The nanobody covered a mostly helical surface of a DUF7660 domain-containing protein from Magnetospira sp., where aromatic and small aliphatic side chains lay beside several acidic ones. Every structure and every judgment of binding described here came from computation, and none from experiment.

The target sequence, possibly one domain of the protein, was: MSKMDEEAYFEVLHRLEEKVSSPEDLSEFVAFLEEGYLAGAWEEQDASEYVGGIQGVLNGLEGLCMNYGYEYPEQPSWAWFARILRVAFGHS

The starting nanobody was: QLQLVESGGGLVQAGGSLRLSCTASGSTFSMGWFRQGPGKEREFVAVIHLKEGSIMYVDSVKGRFTISRDNAKNTLYLQMNSLKSEDTAVYYCAAKSEDDLSKRYWGKGTRVTVSS

The predicted pose of the binder on its target:
Amino acid sequence: MSKMDEEAYFEVLHRLEEKVSSPEDLSEFVAFLEEGYLAGAWEEQDASEYVGGIQGVLNGLEGLCMNYGYEYPEQPSWAWFARILRVAFGHS
Amino acid sequence: QLQLVESGGGLVQAGGSLRLSCTASGSTFSMGWFRQGPGKEREFVAVIHLKEGSIMYVDSVKGRFTISRDNAKNTLYLQMNSLKSEDTAVYYCAAKSEDDLSKRYWGKGTRVTVSS
């Protein structure tokens, strides 16, 4: 995937992430995440590596919020669910 | 169950052009093209995300291939220009159904052969 195509993909992905407020929104977001994976926007990994990535994101959640300027989630939300899934791809 | 019917494959000389078509039987979340060359794994070629209009291409075809869609006909196109021998493959239409985003449906494929 070219750098230009990759930038366009991540721009849309981040925009979708911000709008996630329901199970239906999350399902659409995850489908778009998968499209990017198949297109090569993410490093290849197996299911065990991805699950470990989710654990890593959760274990370092405070640091992630500080680094990226997110407000720490005092309560679960559909948008945070989407964000954790996205960030987990980047931990491979 | 979503059905995908491809057409437009054939034999073409290097530097030539072909246009592939794929018609879907129902609503789609995304539609795209994959290809499988002889002795190779299936690889991504291009995809359009229908709701957001996002388009992605594999680097080897960018600038030569153009994906587009006719919403009224529920049909996806792949315009392939400046064809190379490396583009020889069976091209598969693929789509995610709006009814179940966990499933990806595949056409039977259409063969493209690029000769020198």

Both chains were numbered sequentially, without an antibody numbering scheme. Each substitution was made in the best design so far and judged against it.

The first trial changed S to G at position 30, where the serine hydrogen-bonded to target E35. Predicted affinity fell, and the complex could not be modelled with confidence. Loss of the hydroxyl, perhaps together with a more flexible backbone, was the likely cause.

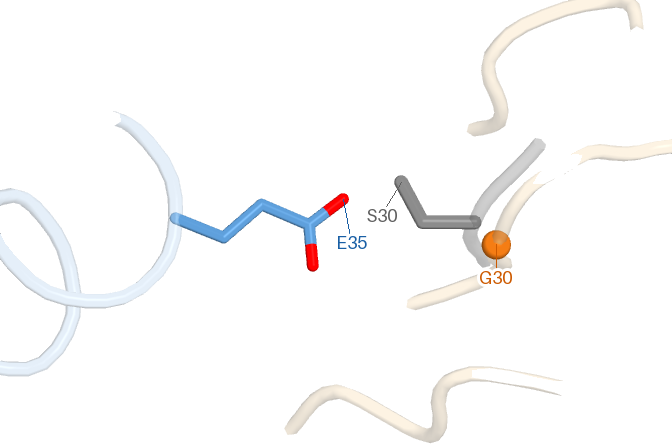
S (gray) to G (orange) at position 30, with target E35 in blue. The close-ups each come from a single predicted structure, whose polar contacts are dashed; only those that persist from model to model count as bonds in the text.

In the second trial, E to F at position 52 replaced a glutamate lying against target V12 and L16. The substitution was predicted to be tolerated, without a clear gain, and was not kept. The ring retained both contacts and reached target F32, but binder K62 lost its salt bridge to target D5, possibly cancelling any benefit.

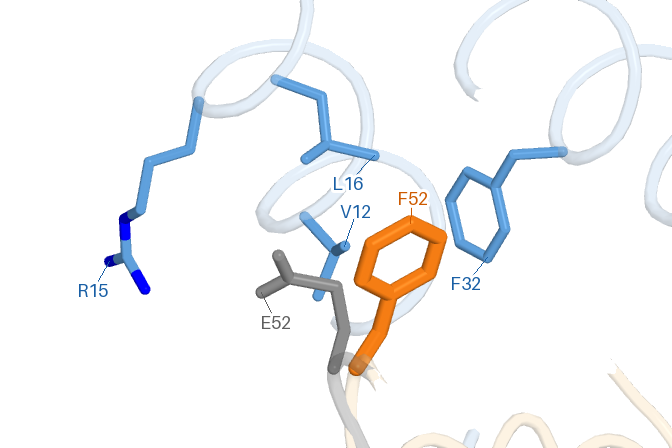
E to F at position 52, with target V12, R15, L16 and F32.

Binder L101 rested on target S27, E28 and A31, and the third trial changed L to N at this position. The variant was a poorer predicted binder, with no reliable placement on the target. A polar amide probably made a weak replacement for leucine's nonpolar surface.

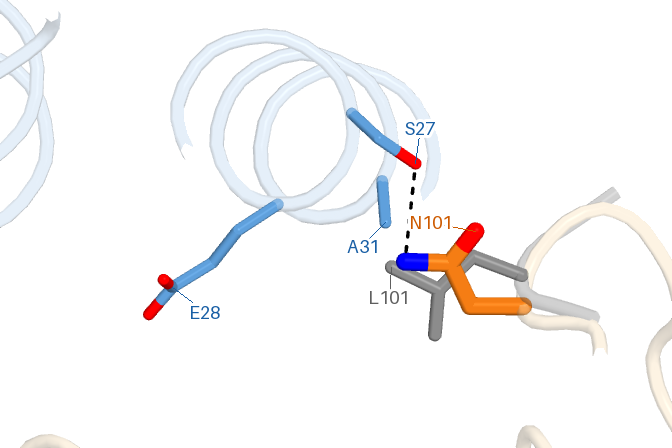
L to N at position 101, with target S27, E28 and A31.

The fourth trial, S to R at position 54, altered a contact with target F32. It was computed to be unfavorable. No dependable structure emerged, but a long, charged side chain may have been ill suited to this largely hydrophobic patch.

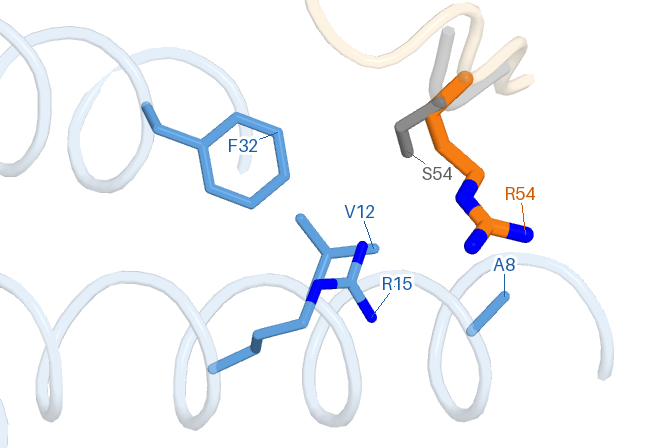
S to R at position 54, with target A8, V12, R15 and F32.

The fifth trial changed R to K at position 104, which formed salt bridges with target E34 and E35. Predicted binding was weaker, and the new contacts were uncertain. Since lysine preserved the charge, arginine's broad guanidinium group may have been needed to engage both carboxylates.

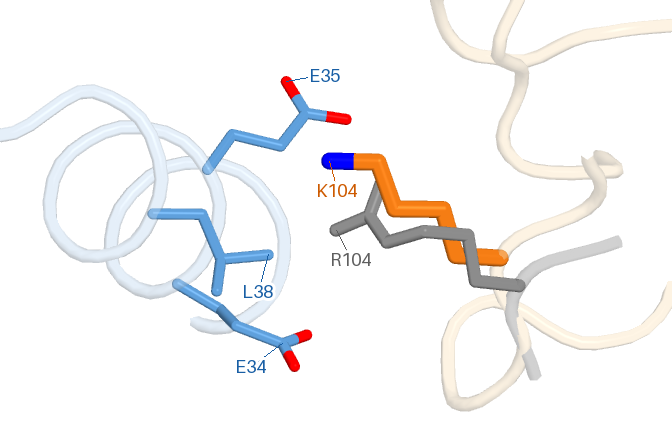
R to K at position 104, with target E34, E35 and L38.

In the sixth trial, V to R at position 47 replaced a valine that only grazed target E35. This was predicted to be damaging and left the binding geometry unresolved. Despite the nearby acid, there may have been too little room for arginine.

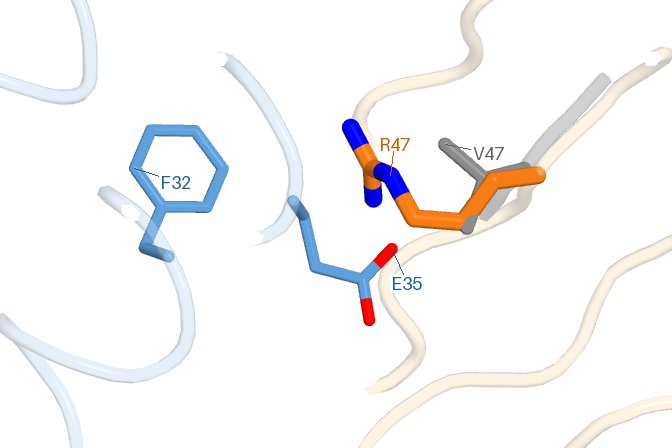
V to R at position 47, with target F32 and E35.

The seventh trial, R to Q at position 104, returned to the arginine that bridged target E34 and E35. Predicted affinity fell, and no trustworthy model resulted. Neutral glutamine cannot form salt bridges, which probably accounted for the loss.

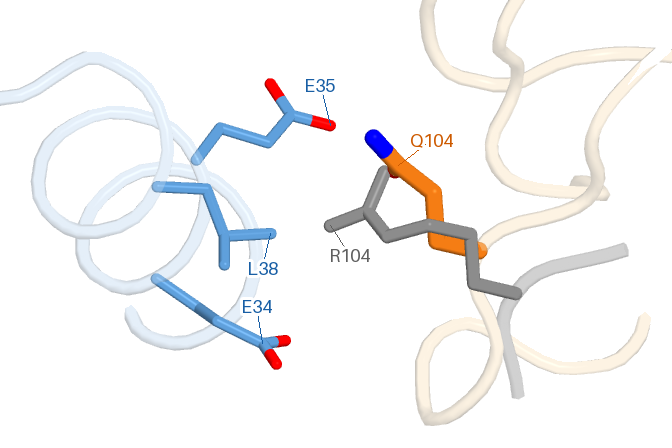
R to Q at position 104, with target E34, E35 and L38.

The eighth trial changed L to S at position 101, over target S27, E28 and A31. The result was a poorer predicted binder of uncertain orientation. Like asparagine, serine presumably offered too little hydrophobic surface to the helix.

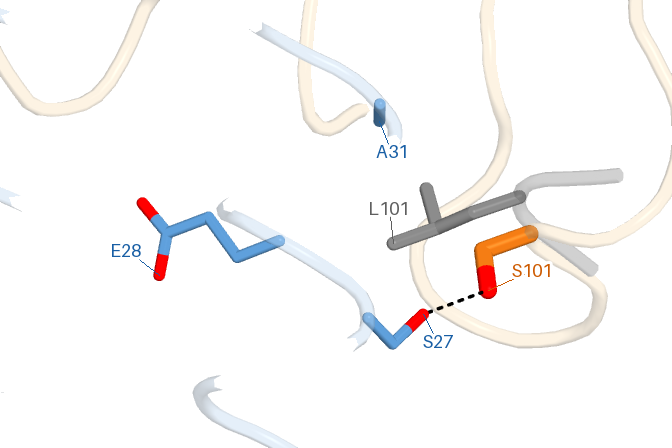
L to S at position 101, with target S27, E28 and A31.

Binder K96 touched target A31 and paired with target E34 before the ninth trial changed K to V there. The substitution was computed to be unfavorable. Its contacts could not be assigned, although a short, uncharged side chain would be expected to forfeit the salt bridge.

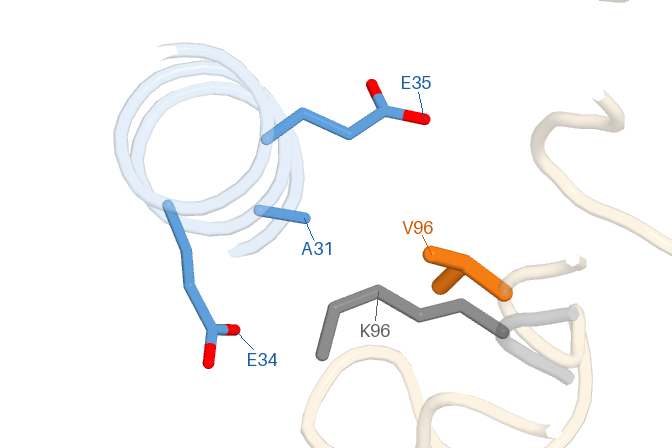
K to V at position 96, with target A31, E34 and E35.

In the tenth trial, S to L at position 54 replaced the serine beside target F32. Predicted affinity rose, and this variant succeeded the starting nanobody as the best design so far. Leucine still touched F32 and also reached target A8 and Y9, apparently filling a hydrophobic patch for which serine was too small and arginine too polar.

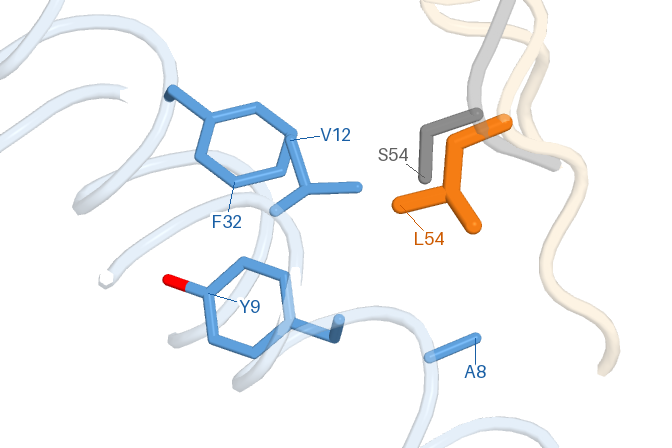
S to L at position 54, with target A8, Y9, V12 and F32.

The eleventh trial changed L to G at position 101, which now lay against target E28 and A31. Predicted binding was far weaker, and no convincing complex was obtained. Removing the side chain probably abolished the packing and may also have loosened the binder's loop.

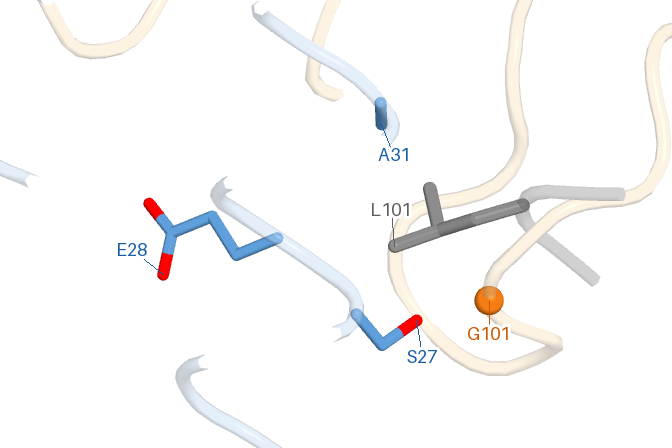
L to G at position 101, with target S27, E28 and A31.

The twelfth trial, E to Y at position 98, concerned a glutamate without any persistent target contact. The substitution was predicted to be advantageous and was carried forward. Tyrosine settled against target E28, so it may have both added packing and relieved repulsion between acids. Elsewhere, binder M56 gained contacts with target E35 and G36, binder D59 traded packing on target S2 for a hydrogen bond to the backbone of target M1, and binder Y57 lost its backbone hydrogen bond to target D5.

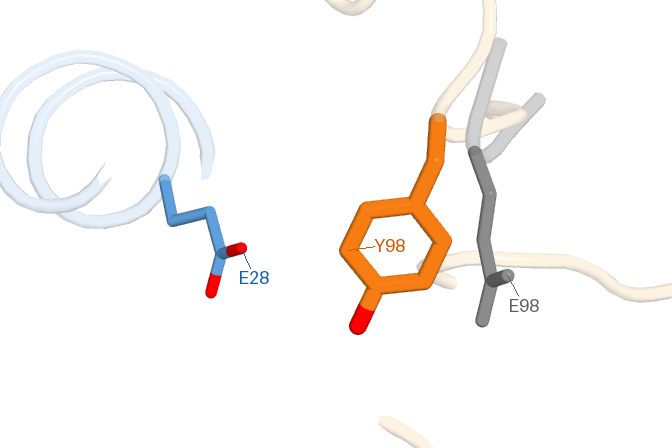
E to Y at position 98, with target E28.

With L54 and Y98 in the binder, the thirteenth trial repeated V to R at position 47, still in marginal contact with target E35. Predicted affinity fell sharply. Arginine lay against E35 while binder M56 lost contact with target G36, suggesting that the added bulk disturbed neighbouring packing.

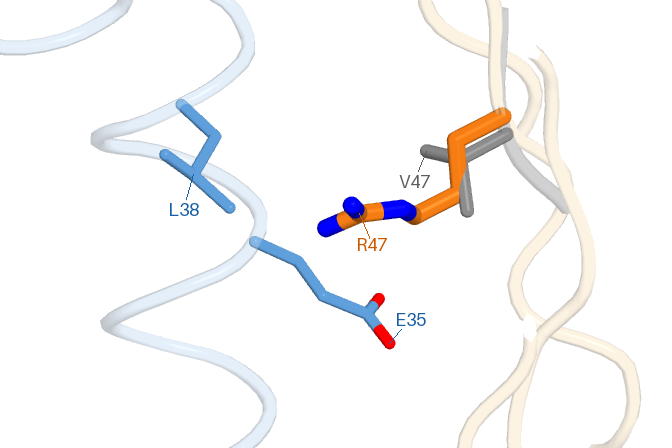
V to R at position 47, with target E35 and L38.

The fourteenth trial changed V to G at position 47, removing the side chain that brushed target E35. Predicted binding was essentially unchanged, and valine was retained. Glycine made no lasting contact, while binder F34 gained one with target L38 and binder M56 lost one with target G36. Valine itself therefore seemed to contribute little.

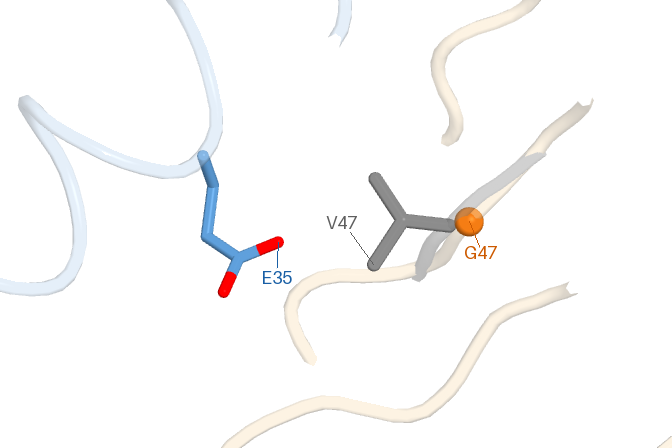
V to G at position 47, with target E35.

In the fifteenth trial, H to V at position 49 replaced a histidine resting on target F32. The variant was a better predicted binder and became the best design so far. Valine touched both F32 and target E35, and its compact, nonpolar shape may have fitted better beside the aromatic ring. Binder S30 gained packing on E35, and binder Y57 recovered its hydrogen bond to target D5. In exchange, binder F29 and M56 lost contact with target E28 and G36, respectively, and binder E52 lost a salt bridge to target R15.

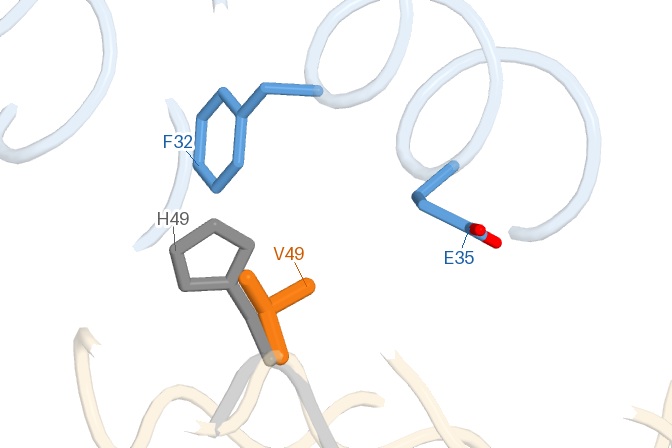
H to V at position 49, with target F32 and E35.

The sixteenth trial introduced V to R at position 47 in this new background, where valine again scarcely reached target E35. It was computed to be strongly unfavorable, even though arginine formed a salt bridge with E35 and binder F29 gained contacts with target E28 and E35. Binder D59 lost its hydrogen bond to target M1, while binder K62 and L101 lost packing on target D5 and S27, respectively. Accommodating arginine may thus have shifted the wider interface.

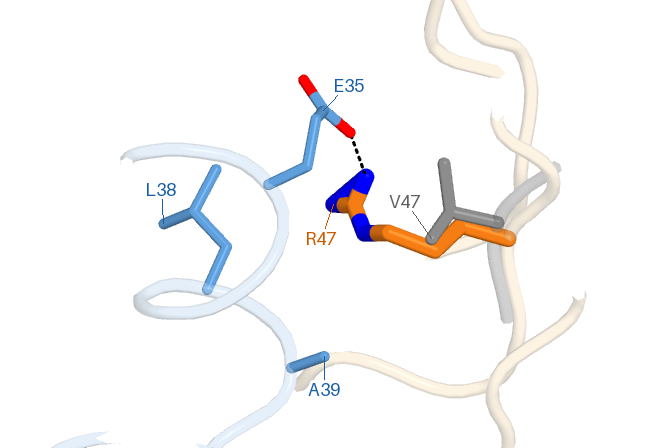
V to R at position 47, with target E35, L38 and A39.

The seventeenth trial changed D to S at position 99, which had no consistent partner on the target. The substitution was predicted to be tolerated but brought no clear benefit and was not adopted. Binder E52 regained its salt bridge to target R15, yet serine remained unengaged, which probably explained the neutral result.

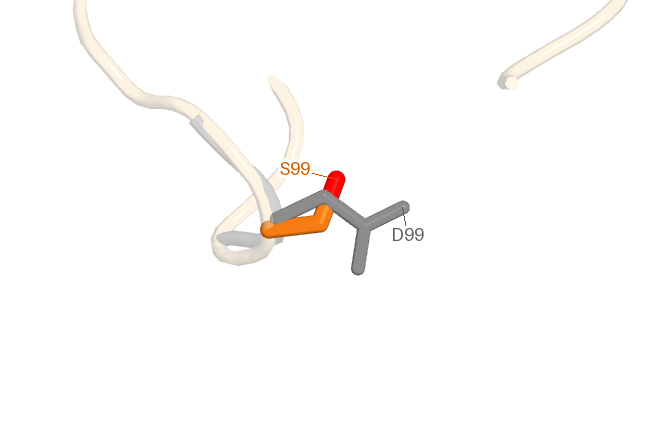
D to S at position 99, with no target residue close enough to be drawn.

In the eighteenth trial, V to K at position 49 replaced the valine touching target F32 and E35. Predicted binding was weaker, so valine stayed. Lysine kept only the F32 contact, while binder F29 regained target E28 and binder L101 lost target S27. A charge that failed to pair with E35 was probably costly beside the aromatic ring.

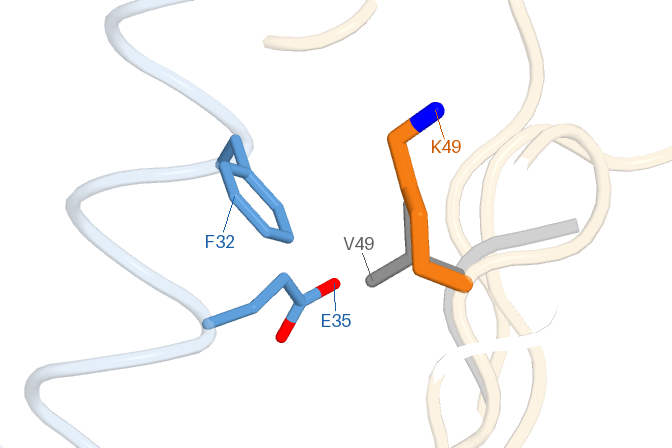
V to K at position 49, with target F32 and E35.

The best design overall combined H to V at position 49, S to L at position 54 and E to Y at position 98. It was a far better predicted binder than the starting nanobody, and its interface was modelled with confidence.

Its sequence was: QLQLVESGGGLVQAGGSLRLSCTASGSTFSMGWFRQGPGKEREFVAVIVLKEGLIMYVDSVKGRFTISRDNAKNTLYLQMNSLKSEDTAVYYCAAKSYDDLSKRYWGKGTRVTVSS

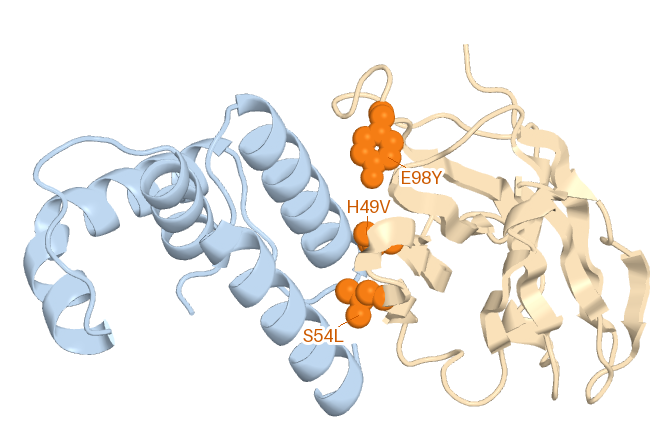
The whole final complex, with the target in pale blue, the binder in pale orange and the side chains that differ from the start as orange spheres.

Taken together, the predictions favored a binder with nonpolar side chains around target F32: a compact valine at position 49 and a leucine at position 54 that extended to target A8 and Y9. Near target E28, they preferred tyrosine to glutamate at position 98, and leucine to polar residues or glycine at position 101. The acidic target pair E34 and E35 was best served by salt bridges from binder K96 and R104 and a hydrogen bond from binder S30, with even lysine falling short at position 104. Binder positions 52 and 99 were indifferent to the single substitution tried at each. The predictions disfavored arginine at positions 47 and 54 and lysine at position 49, indicating that this acidic surface rewarded positive charge only where the side chain also fitted.